The target was a MarR family winged helix-turn-helix transcriptional regulator from Nonomuraea.

Target sequence: MSSDIPGFELPLRLLLGFRVLIDELHAELGRQGHPDMRPMHGFVMQAIGRGSTTAVDLGRTLGVSKQAAGKTIDVLERIGYVERTVDPHDTRRKIVRLTPHGVDALVRSGRIFETLRERWVGELGEERVQALVTDLRKVTPPDLFRLDTPGWFGTL

Starting minibinder sequence: DDAEIAELELERQYLTMEASAIMAIMPAVYYDSDDSRKEAIRKSYERGSARAAKYMLAEEPLTAEEVEEFREVVNEMLRLLVRFAQ

Here is the predicted structure of the unmutated complex.
Amino acid sequence: MSSDIPGFELPLRLLLGFRVLIDELHAELGRQGHPDMRPMHGFVMQAIGRGSTTAVDLGRTLGVSKQAAGKTIDVLERIGYVERTVDPHDTRRKIVRLTPHGVDALVRSGRIFETLRERWVGELGEERVQALVTDLRKVTPPDLFRLDTPGWFGTL
Amino acid sequence: DDAEIAELELERQYLTMEASAIMAIMPAVYYDSDDSRKEAIRKSYERGSARAAKYMLAEEPLTAEEVEEFREVVNEMLRLLVRFAQ
């Protein structure tokens, strides 16, 4: 395609779009009673809510060691978003669950993202926003979130 | 303590992801730019990447002050990327 859009515009606009949505989410979460919530907390809490309830499972889901996952769980427990309880199927093992405060943060996050989506619909139209999300889903693997993914360090 | 250190490490990881994305994009902006702008872009990239590397490659956990400094570096790198992509 003889586009006037250089190829770097795609990752640039995706990075800016990501940054806009995440910054707006956390600003609003702060106003709604979650001022200590950070982006990485949300990613980890989603994994816990979806069933990564042990340090081993969380480590596998996030691509980090059991030790690193355990320290991440310690952080979330300290700020009140998760709690450890005894695994009913293996009493030598603890499982991690979201607290009501953690569930509240995730529920509010979903509502805030819906509000942000609706603002973008106001600017772009419903069909265009739907197409954007659907197209991005087609080109992104389903397991992209991993903490051990090497960051792209510059190589100039 | 251990919990504070882990919290600051999570922030370093997040900032590293953003810095890495910026550093991956800026070379393309450089090569696409007018020759008259290339030196300014190159100097900004080299300075930004060197400053970010201090925090990204640190062997010791970052202090809270260092995390804030790293955040400021990343924010400046992003502003420059957007400006040079214009």
């Amino acid at each position: 395609m003889s586009s006037d859009i250089p190829g770097f515009e795609l990752p640039l606009r995706l990075l800016l779009g990501f940054r806009v949505l995440i910054d707006e989410l956390h600003a609003e979460l702060g106003r709604q009673g979650h001022p200590d919530m950070r982006p990485m907390h949300g990613f980890v809490m989603q994994a816990i809510g979806r069933g990564s309830t042990t340090a081993v499972d969380l480590g596998r889901t996030l691509g980090v060691s059991k030790q690193a996952a355990g320290k991440t769980i310690d952080v979330l427990e300290r700020i009140g978003y998760v709690e450890r309880t005894v695994d009913p199927h293996d009493t030598r093992r603890k499982i991690v669950r979201l607290t009501p405060h953690g569930v509240d943060a995730l529920v509010r996050s979903g509502r805030i993202f819906e509000t942000l989506r609706e603002r973008w619909v106001g600017e772009l139209g419903e069909e265009r926003v739907q197409a954007l999300v659907t197209d991005l889903r087609k080109v992104t693997p389903p397991d992209l979130f991993r903490l051990d993914t090497p960051g792209w360090f510059g190589t100039l | 303590d251990d919990a504070e250190i882990a919290e600051l490490e999570l922030e370093r990881q997040y900032l590293t992801m953003e810095a890495s994305a910026i550093m991956a994009i800026m070379p393309a902006v450089y090569y696409d730019s007018d020759d008259s702008r290339k030196e300014a872009i190159r100097k900004s990239y080299e300075r930004g990447s060197a400053r970010a590397a201090k925090y990204m490659l640190a062997e010791e956990p970052l202090t809270a002050e260092e995390v804030e400094e790293f955040r400021e570096v990343v924010n400046e790198m992003l502003r420059l990327l957007v400006r040079f992509a214009q």

All structures and binding outcomes described here were computed, not measured.

## Variant 1

Relative to the starting design, the binder mutations Met23→Tyr + Leu78→Gln weakened the predicted association with the target. Leu78, in helix 3, had rested against target Leu16 and Arg19, whereas Met23 had no consistent partner. A polar glutamine may have suited that patch poorly, but the variant could not be placed reliably and neither mutation was isolated. The starting design remained the running best.

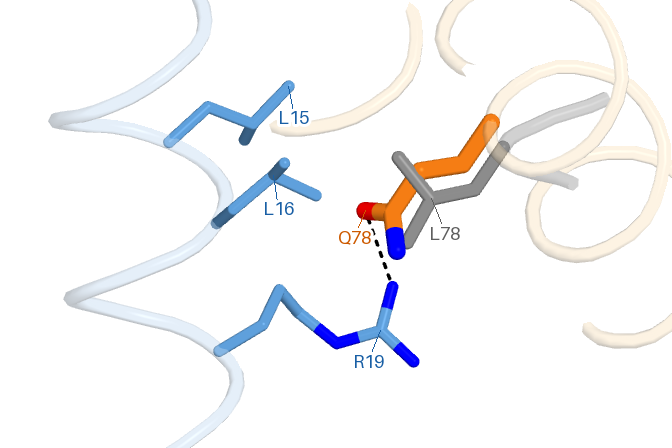
Leu78→Gln with target Leu15, Leu16 and Arg19; the old side chain is gray, the new one orange and the target residues blue. Only one of the repeated predictions is pictured each time, with dashes for its possible hydrogen bonds; only those that persist from model to model count as bonds in the text.

## Variant 2

Following Glu7→Asp, the complex showed improved predicted binding. This helix 1 position kept its hydrogen bond to target His41 and its contact with target Val75, and added a salt bridge to target Arg38. Shortening the side chain by one methylene probably positioned the carboxylate better. Asp7 was carried forward.

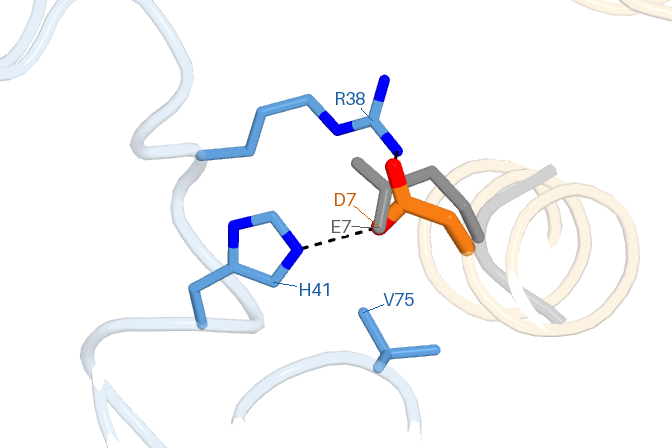
Glu7→Asp with target Arg38, His41 and Val75.

## Variant 3

The binder bearing Ala3→Ile + Tyr14→Leu + Tyr45→Gln was predicted to stick far worse than the running best. Ala3 had touched target Arg78, and Tyr14 had covered target Phe18, Pro39 and Met40. Tyr45, in helix 2, had met target Leu156 and hydrogen-bonded to the backbone of target Gly154. Lost aromatic surface was a plausible cause, although no dependable binding mode emerged.

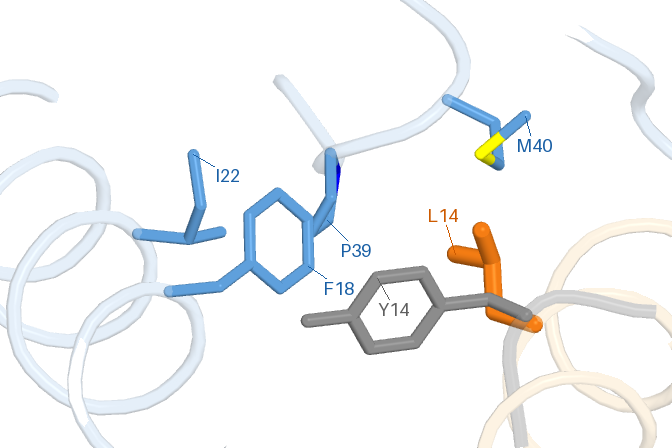
Tyr14→Leu with target Phe18, Ile22, Pro39 and Met40.

## Variant 4

The Ala6→Leu variant, built from the running best, was by far the weaker predicted binder. Leucine kept alanine's contact with target Lys71. Over in helix 3, binder Leu78 lost target Arg19, while binder Ala85 gained target Phe8. These distant changes suggested that added bulk in helix 1 disturbed the overall fit.

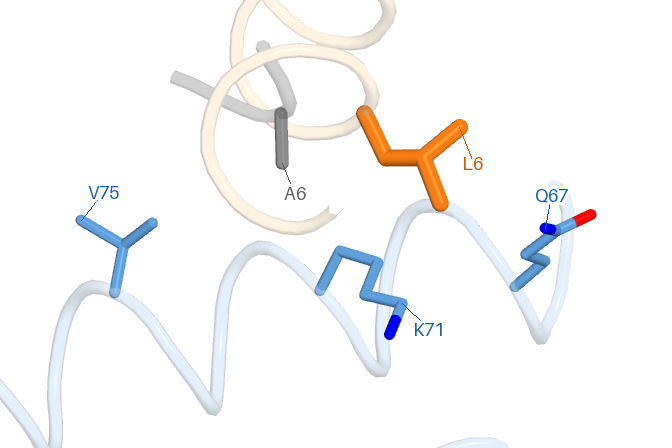
Ala6→Leu with target Gln67, Lys71 and Val75.

## Variant 5

In comparison to the running best, the binder carrying Ala6→Thr + Glu18→Met + Tyr31→Ile showed a large loss of predicted affinity. Thr6 added target Val75, and position 31 still had no regular partner. Met18 lay against target Leu15, Phe18 and Arg19 but gave up glutamate's salt bridge to that arginine. The missing charge, the larger residue at position 6, or both may have outweighed the added packing.

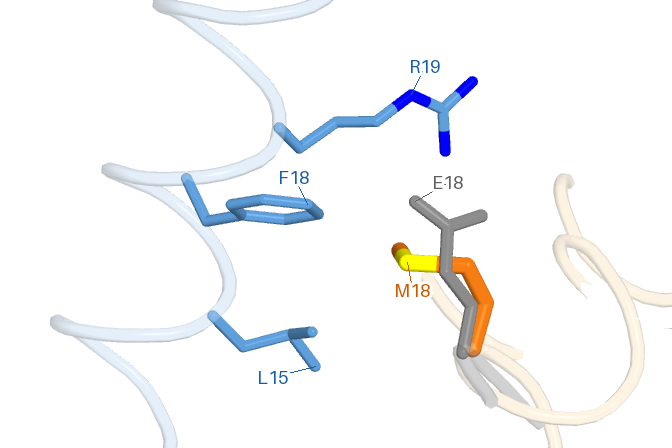
Glu18→Met with target Leu15, Phe18 and Arg19.

## Variant 6

Relative to the running best, Tyr14→Val greatly weakened the modelled association. The binder's placement became uncertain. Valine was probably too small to span the hydrophobic patch of target Phe18, Pro39 and Met40 as the tyrosine ring had.

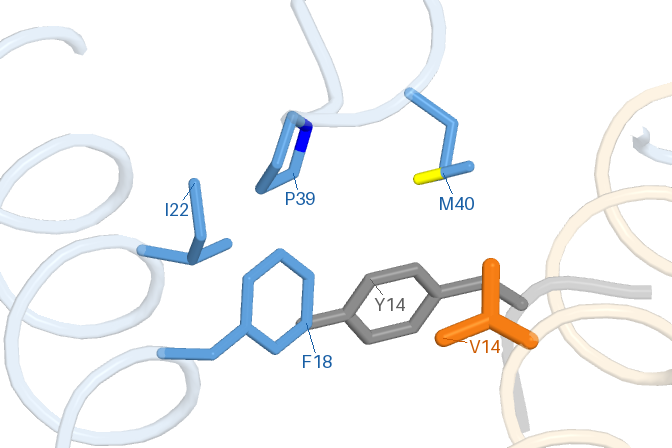
Tyr14→Val with target Phe18, Ile22, Pro39 and Met40.

## Variant 7

Following Glu11→Ser + Tyr31→Ile + Leu78→Glu, the complex showed severely impaired predicted binding. Glu11 had formed a salt bridge with target Arg38, which serine only grazed. Glu78 retained target Leu16 and formed a salt bridge with target Arg19, while position 31 stayed unengaged. The new ion pair apparently could not offset losing the old one or placing a charge beside a leucine.

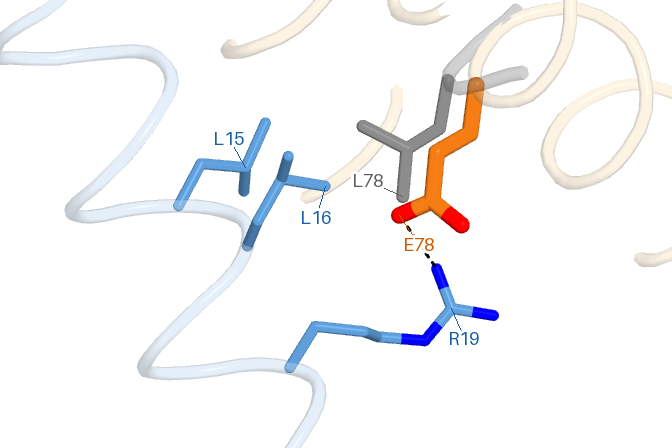
Leu78→Glu with target Leu15, Leu16 and Arg19.

## Variant 8

The binder bearing Gln13→Tyr was expected to stick much worse than the running best. Gln13, in helix 1, had brushed target Met40 and Leu147. Tyrosine kept only the faint Leu147 contact, and the binder shifted on the target, suggesting that the ring did not fit the original arrangement.

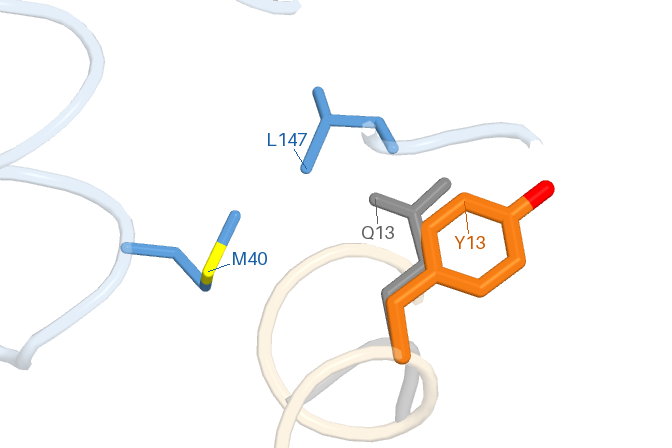
Gln13→Tyr with target Met40 and Leu147.

## Variant 9

The Leu81→Arg variant was a far weaker predicted binder than the running best. Leu81, in helix 3, had leaned on target Leu12. A charged side chain probably suited this hydrophobic partner poorly, although the new complex was too uncertain for contacts to be assigned.

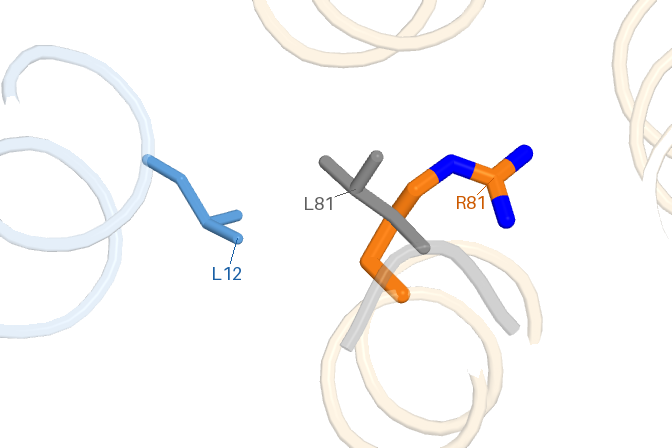
Leu81→Arg with target Leu12.

## Variant 10

Compared with the running best, the binder carrying Asp7→Ser showed a large loss of computed affinity. Serine still touched target Val75 but lost the salt bridge to target Arg38 and the hydrogen bond to target His41. Together with Glu7→Asp, this suggested that the position needed a well-placed carboxylate and that shortness alone was insufficient.

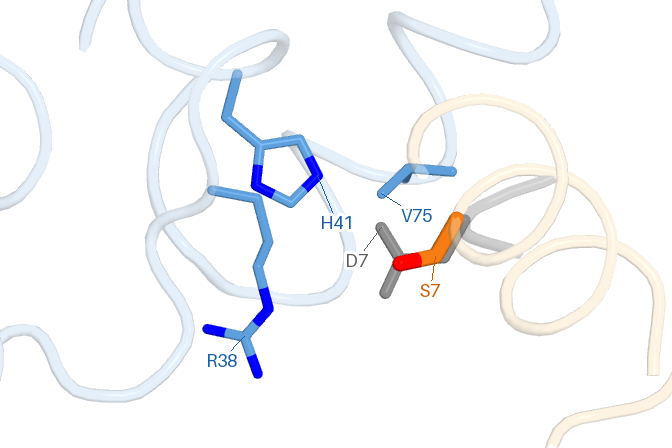
Asp7→Ser with target Arg38, His41 and Val75.

## Variant 11

Relative to the running best, Glu11→Met + Tyr14→Asp + Pro27→Val sharply weakened the predicted association. Met11 touched target Arg38 without a salt bridge, Asp14 left the hydrophobic patch and only skimmed target Trp152, and Val27 lost proline's contact with target Leu156. The binder moved, parting its Ala21 from target Leu15. Given Tyr14→Val, removing the ring may have been enough to cause the decline.

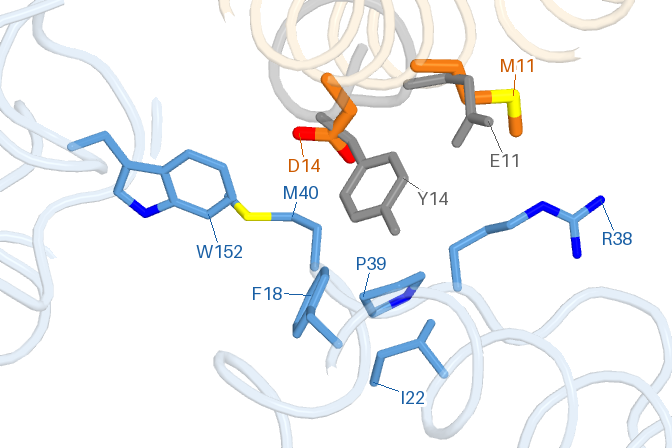
Tyr14→Asp + Glu11→Met with target Phe18, Ile22, Arg38, Pro39, Met40 and Trp152.

## Variant 12

Following Ala3→Leu + Val29→Ile, the complex showed improved modelled binding. Near opposite ends of helix 1, Leu3 reached target Asp74 as well as Arg78, and Ile29 retained target Phe8. Binder Tyr14 gained target Phe43, while binder Ala6 loosened from target Lys71. Either larger side chain may have filled out the interface, and both were carried forward.

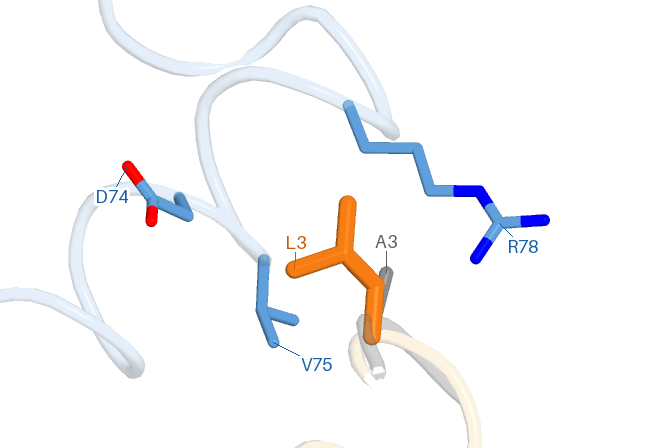
Ala3→Leu with target Asp74, Val75 and Arg78.

## Variant 13

The binder bearing Met26→Phe + Asp32→His + Met77→Phe was predicted to stick better than the running best. His32 met target Pro6 and Phe8 as aspartate had, and positions 26 and 77 made no lasting target contact before or after. The contacts did not explain the gain, although removing a negative charge beside nonpolar residues may have helped. All three mutations were carried forward.

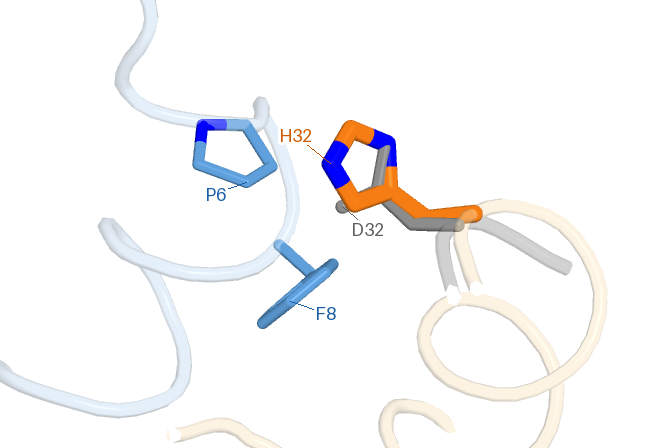
Asp32→His with target Pro6 and Phe8.

## Variant 14

The Ala6→Phe + Gln13→Asn variant, built from the running best, was the weaker predicted binder. Phe6 spread across target Lys71, Thr72, Val75 and Leu156, where alanine had made only marginal contact. Asn13 exchanged faint contacts with target Met40 and Phe153 for a similarly faint one with Leu156. Binder Leu10 lost target Met40 and Thr72, possibly displaced by the ring one turn away.

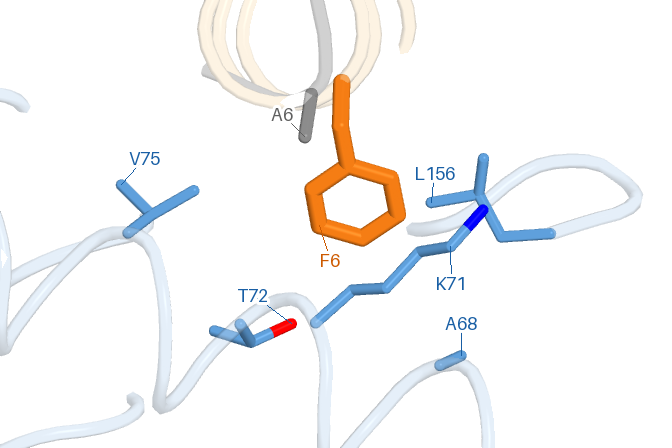
Ala6→Phe with target Ala68, Lys71, Thr72, Val75 and Leu156.

## Variant 15

In comparison to the running best, the binder carrying Asp1→Trp + Gln13→His + Ala85→His showed a steep loss of predicted affinity. His85 pressed against target Phe8, Glu9 and Leu12, which alanine had scarcely reached, and hydrogen-bonded to target Glu9 and Arg13. Position 13 stayed peripheral. However, the salt bridges from binder Asp1 to target Arg78 and from binder Glu11 to target Arg38 disappeared, which may have outweighed those gains.

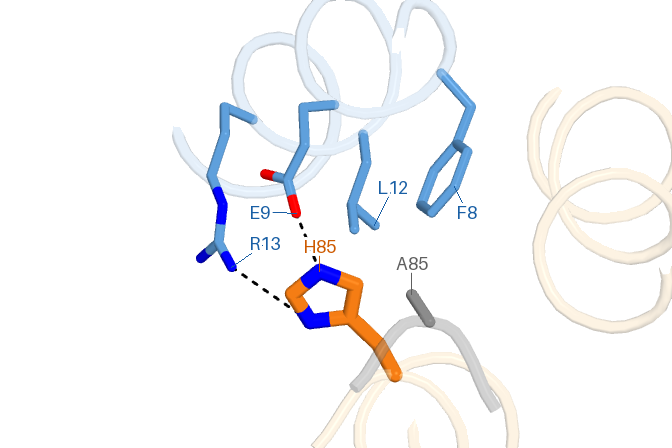
Ala85→His with target Phe8, Glu9, Leu12 and Arg13.

## Variant 16

Relative to the running best, Leu81→Met did not appreciably alter the predicted association. Methionine preserved the contact with target Leu12, presumably because, unlike arginine, it resembled leucine in size and hydrophobicity. Leu81 was retained.

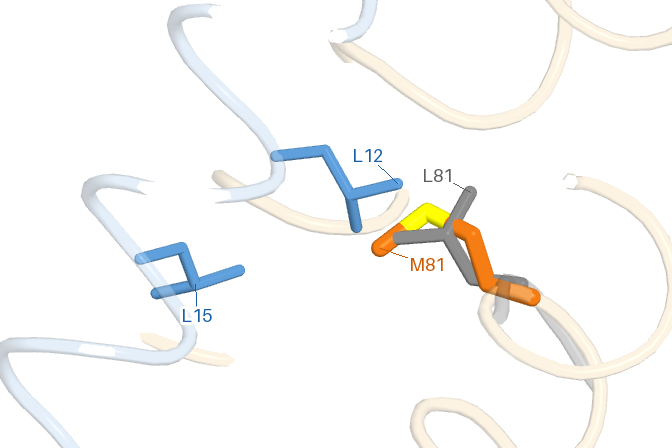
Leu81→Met with target Leu12 and Leu15.

## Variant 17

Following Met17→Phe, the complex showed essentially unchanged computed binding. Both side chains lay against target Trp152, suggesting that this site midway along helix 1 accepted either a flexible or an aromatic hydrophobic group. Met17 was retained.

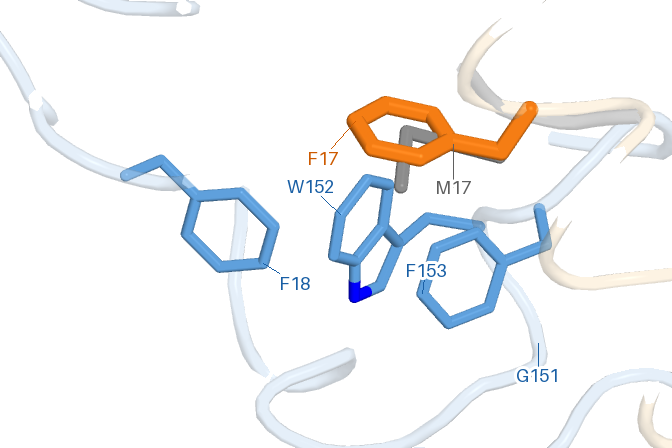
Met17→Phe with target Phe18, Gly151, Trp152 and Phe153.

## Variant 18

The binder bearing Glu4→Phe + Glu11→Asp + Glu68→Ala was predicted to stick far worse than the running best. Asp11 kept the salt bridge to target Arg38, position 68 remained without a partner, and Phe4 lost glutamate's slight contact with target Arg78. Binder Asp1 also lost its salt bridge to that arginine, and binder Leu78 parted from target Arg19. Poorer charge pairing at the binder's N terminus may have contributed, but no mutation was isolated.

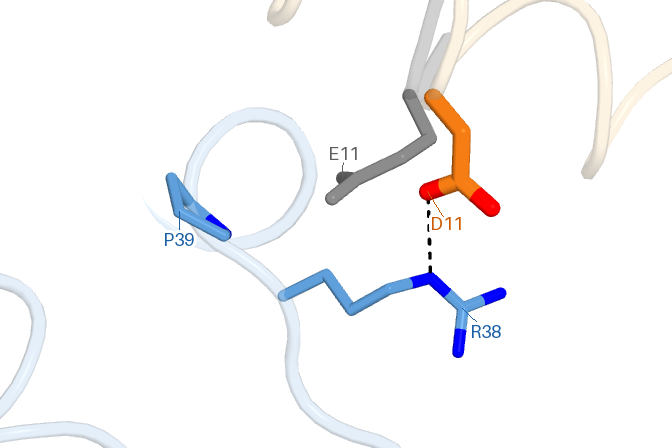
Glu11→Asp with target Arg38 and Pro39.

## What the predictions favored

The best design overall was variant 13, carrying Ala3→Leu + Glu7→Asp + Met26→Phe + Val29→Ile + Asp32→His + Met77→Phe. It was predicted to bind far better than the starting design, with a confidently modelled interface.

Final sequence: DDLEIADLELERQYLTMEASAIMAIFPAIYYHSDDSRKEAIRKSYERGSARAAKYMLAEEPLTAEEVEEFREVVNEFLRLLVRFAQ

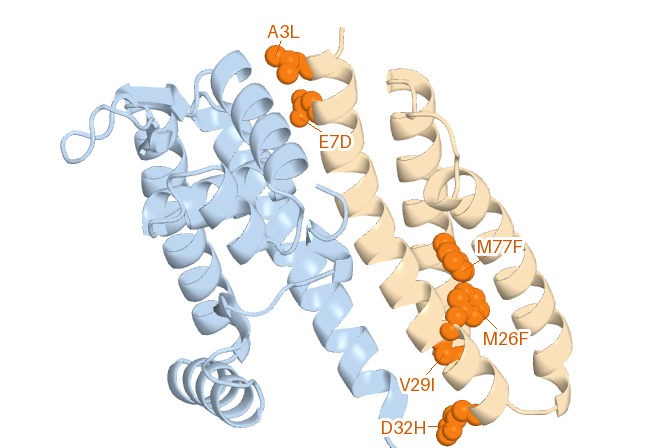
The final complex, with the target in pale blue, the binder in pale orange and side chains that differ from the start as orange spheres.

The predictions favored a long helix 1 combining hydrophobic packing with acidic side chains opposite the target's arginines. Binder Asp1, Glu11 and Glu18 paired with target Arg78, Arg38 and Arg19, respectively. At binder position 7, beside target His41, aspartate outperformed glutamate and serine.

At the center, the predictions favored binder Tyr14 over target Phe18, Pro39, Met40 and Phe43, flanked by binder Leu10 and by methionine or phenylalanine at position 17. Binder Ala21, Ile25, Ala28 and Ile29 extended this nonpolar face across target Leu15, Leu12, Pro11 and Phe8. From helix 3, binder Leu78, Val82 and leucine or methionine at position 81 covered target Leu16 and Leu12, while binder Asn75 hydrogen-bonded to target Arg19. Binder Leu3, Phe26, Ile29, His32 and Phe77 were supported only as members of combinations.

The predictions argued against shrinking binder Tyr14, removing the carboxylate at position 7, placing arginine at position 81, or adding bulk at positions 6 and 13. Variants that gained contacts while giving up established salt bridges or hydrophobic packing were usually predicted to bind more weakly.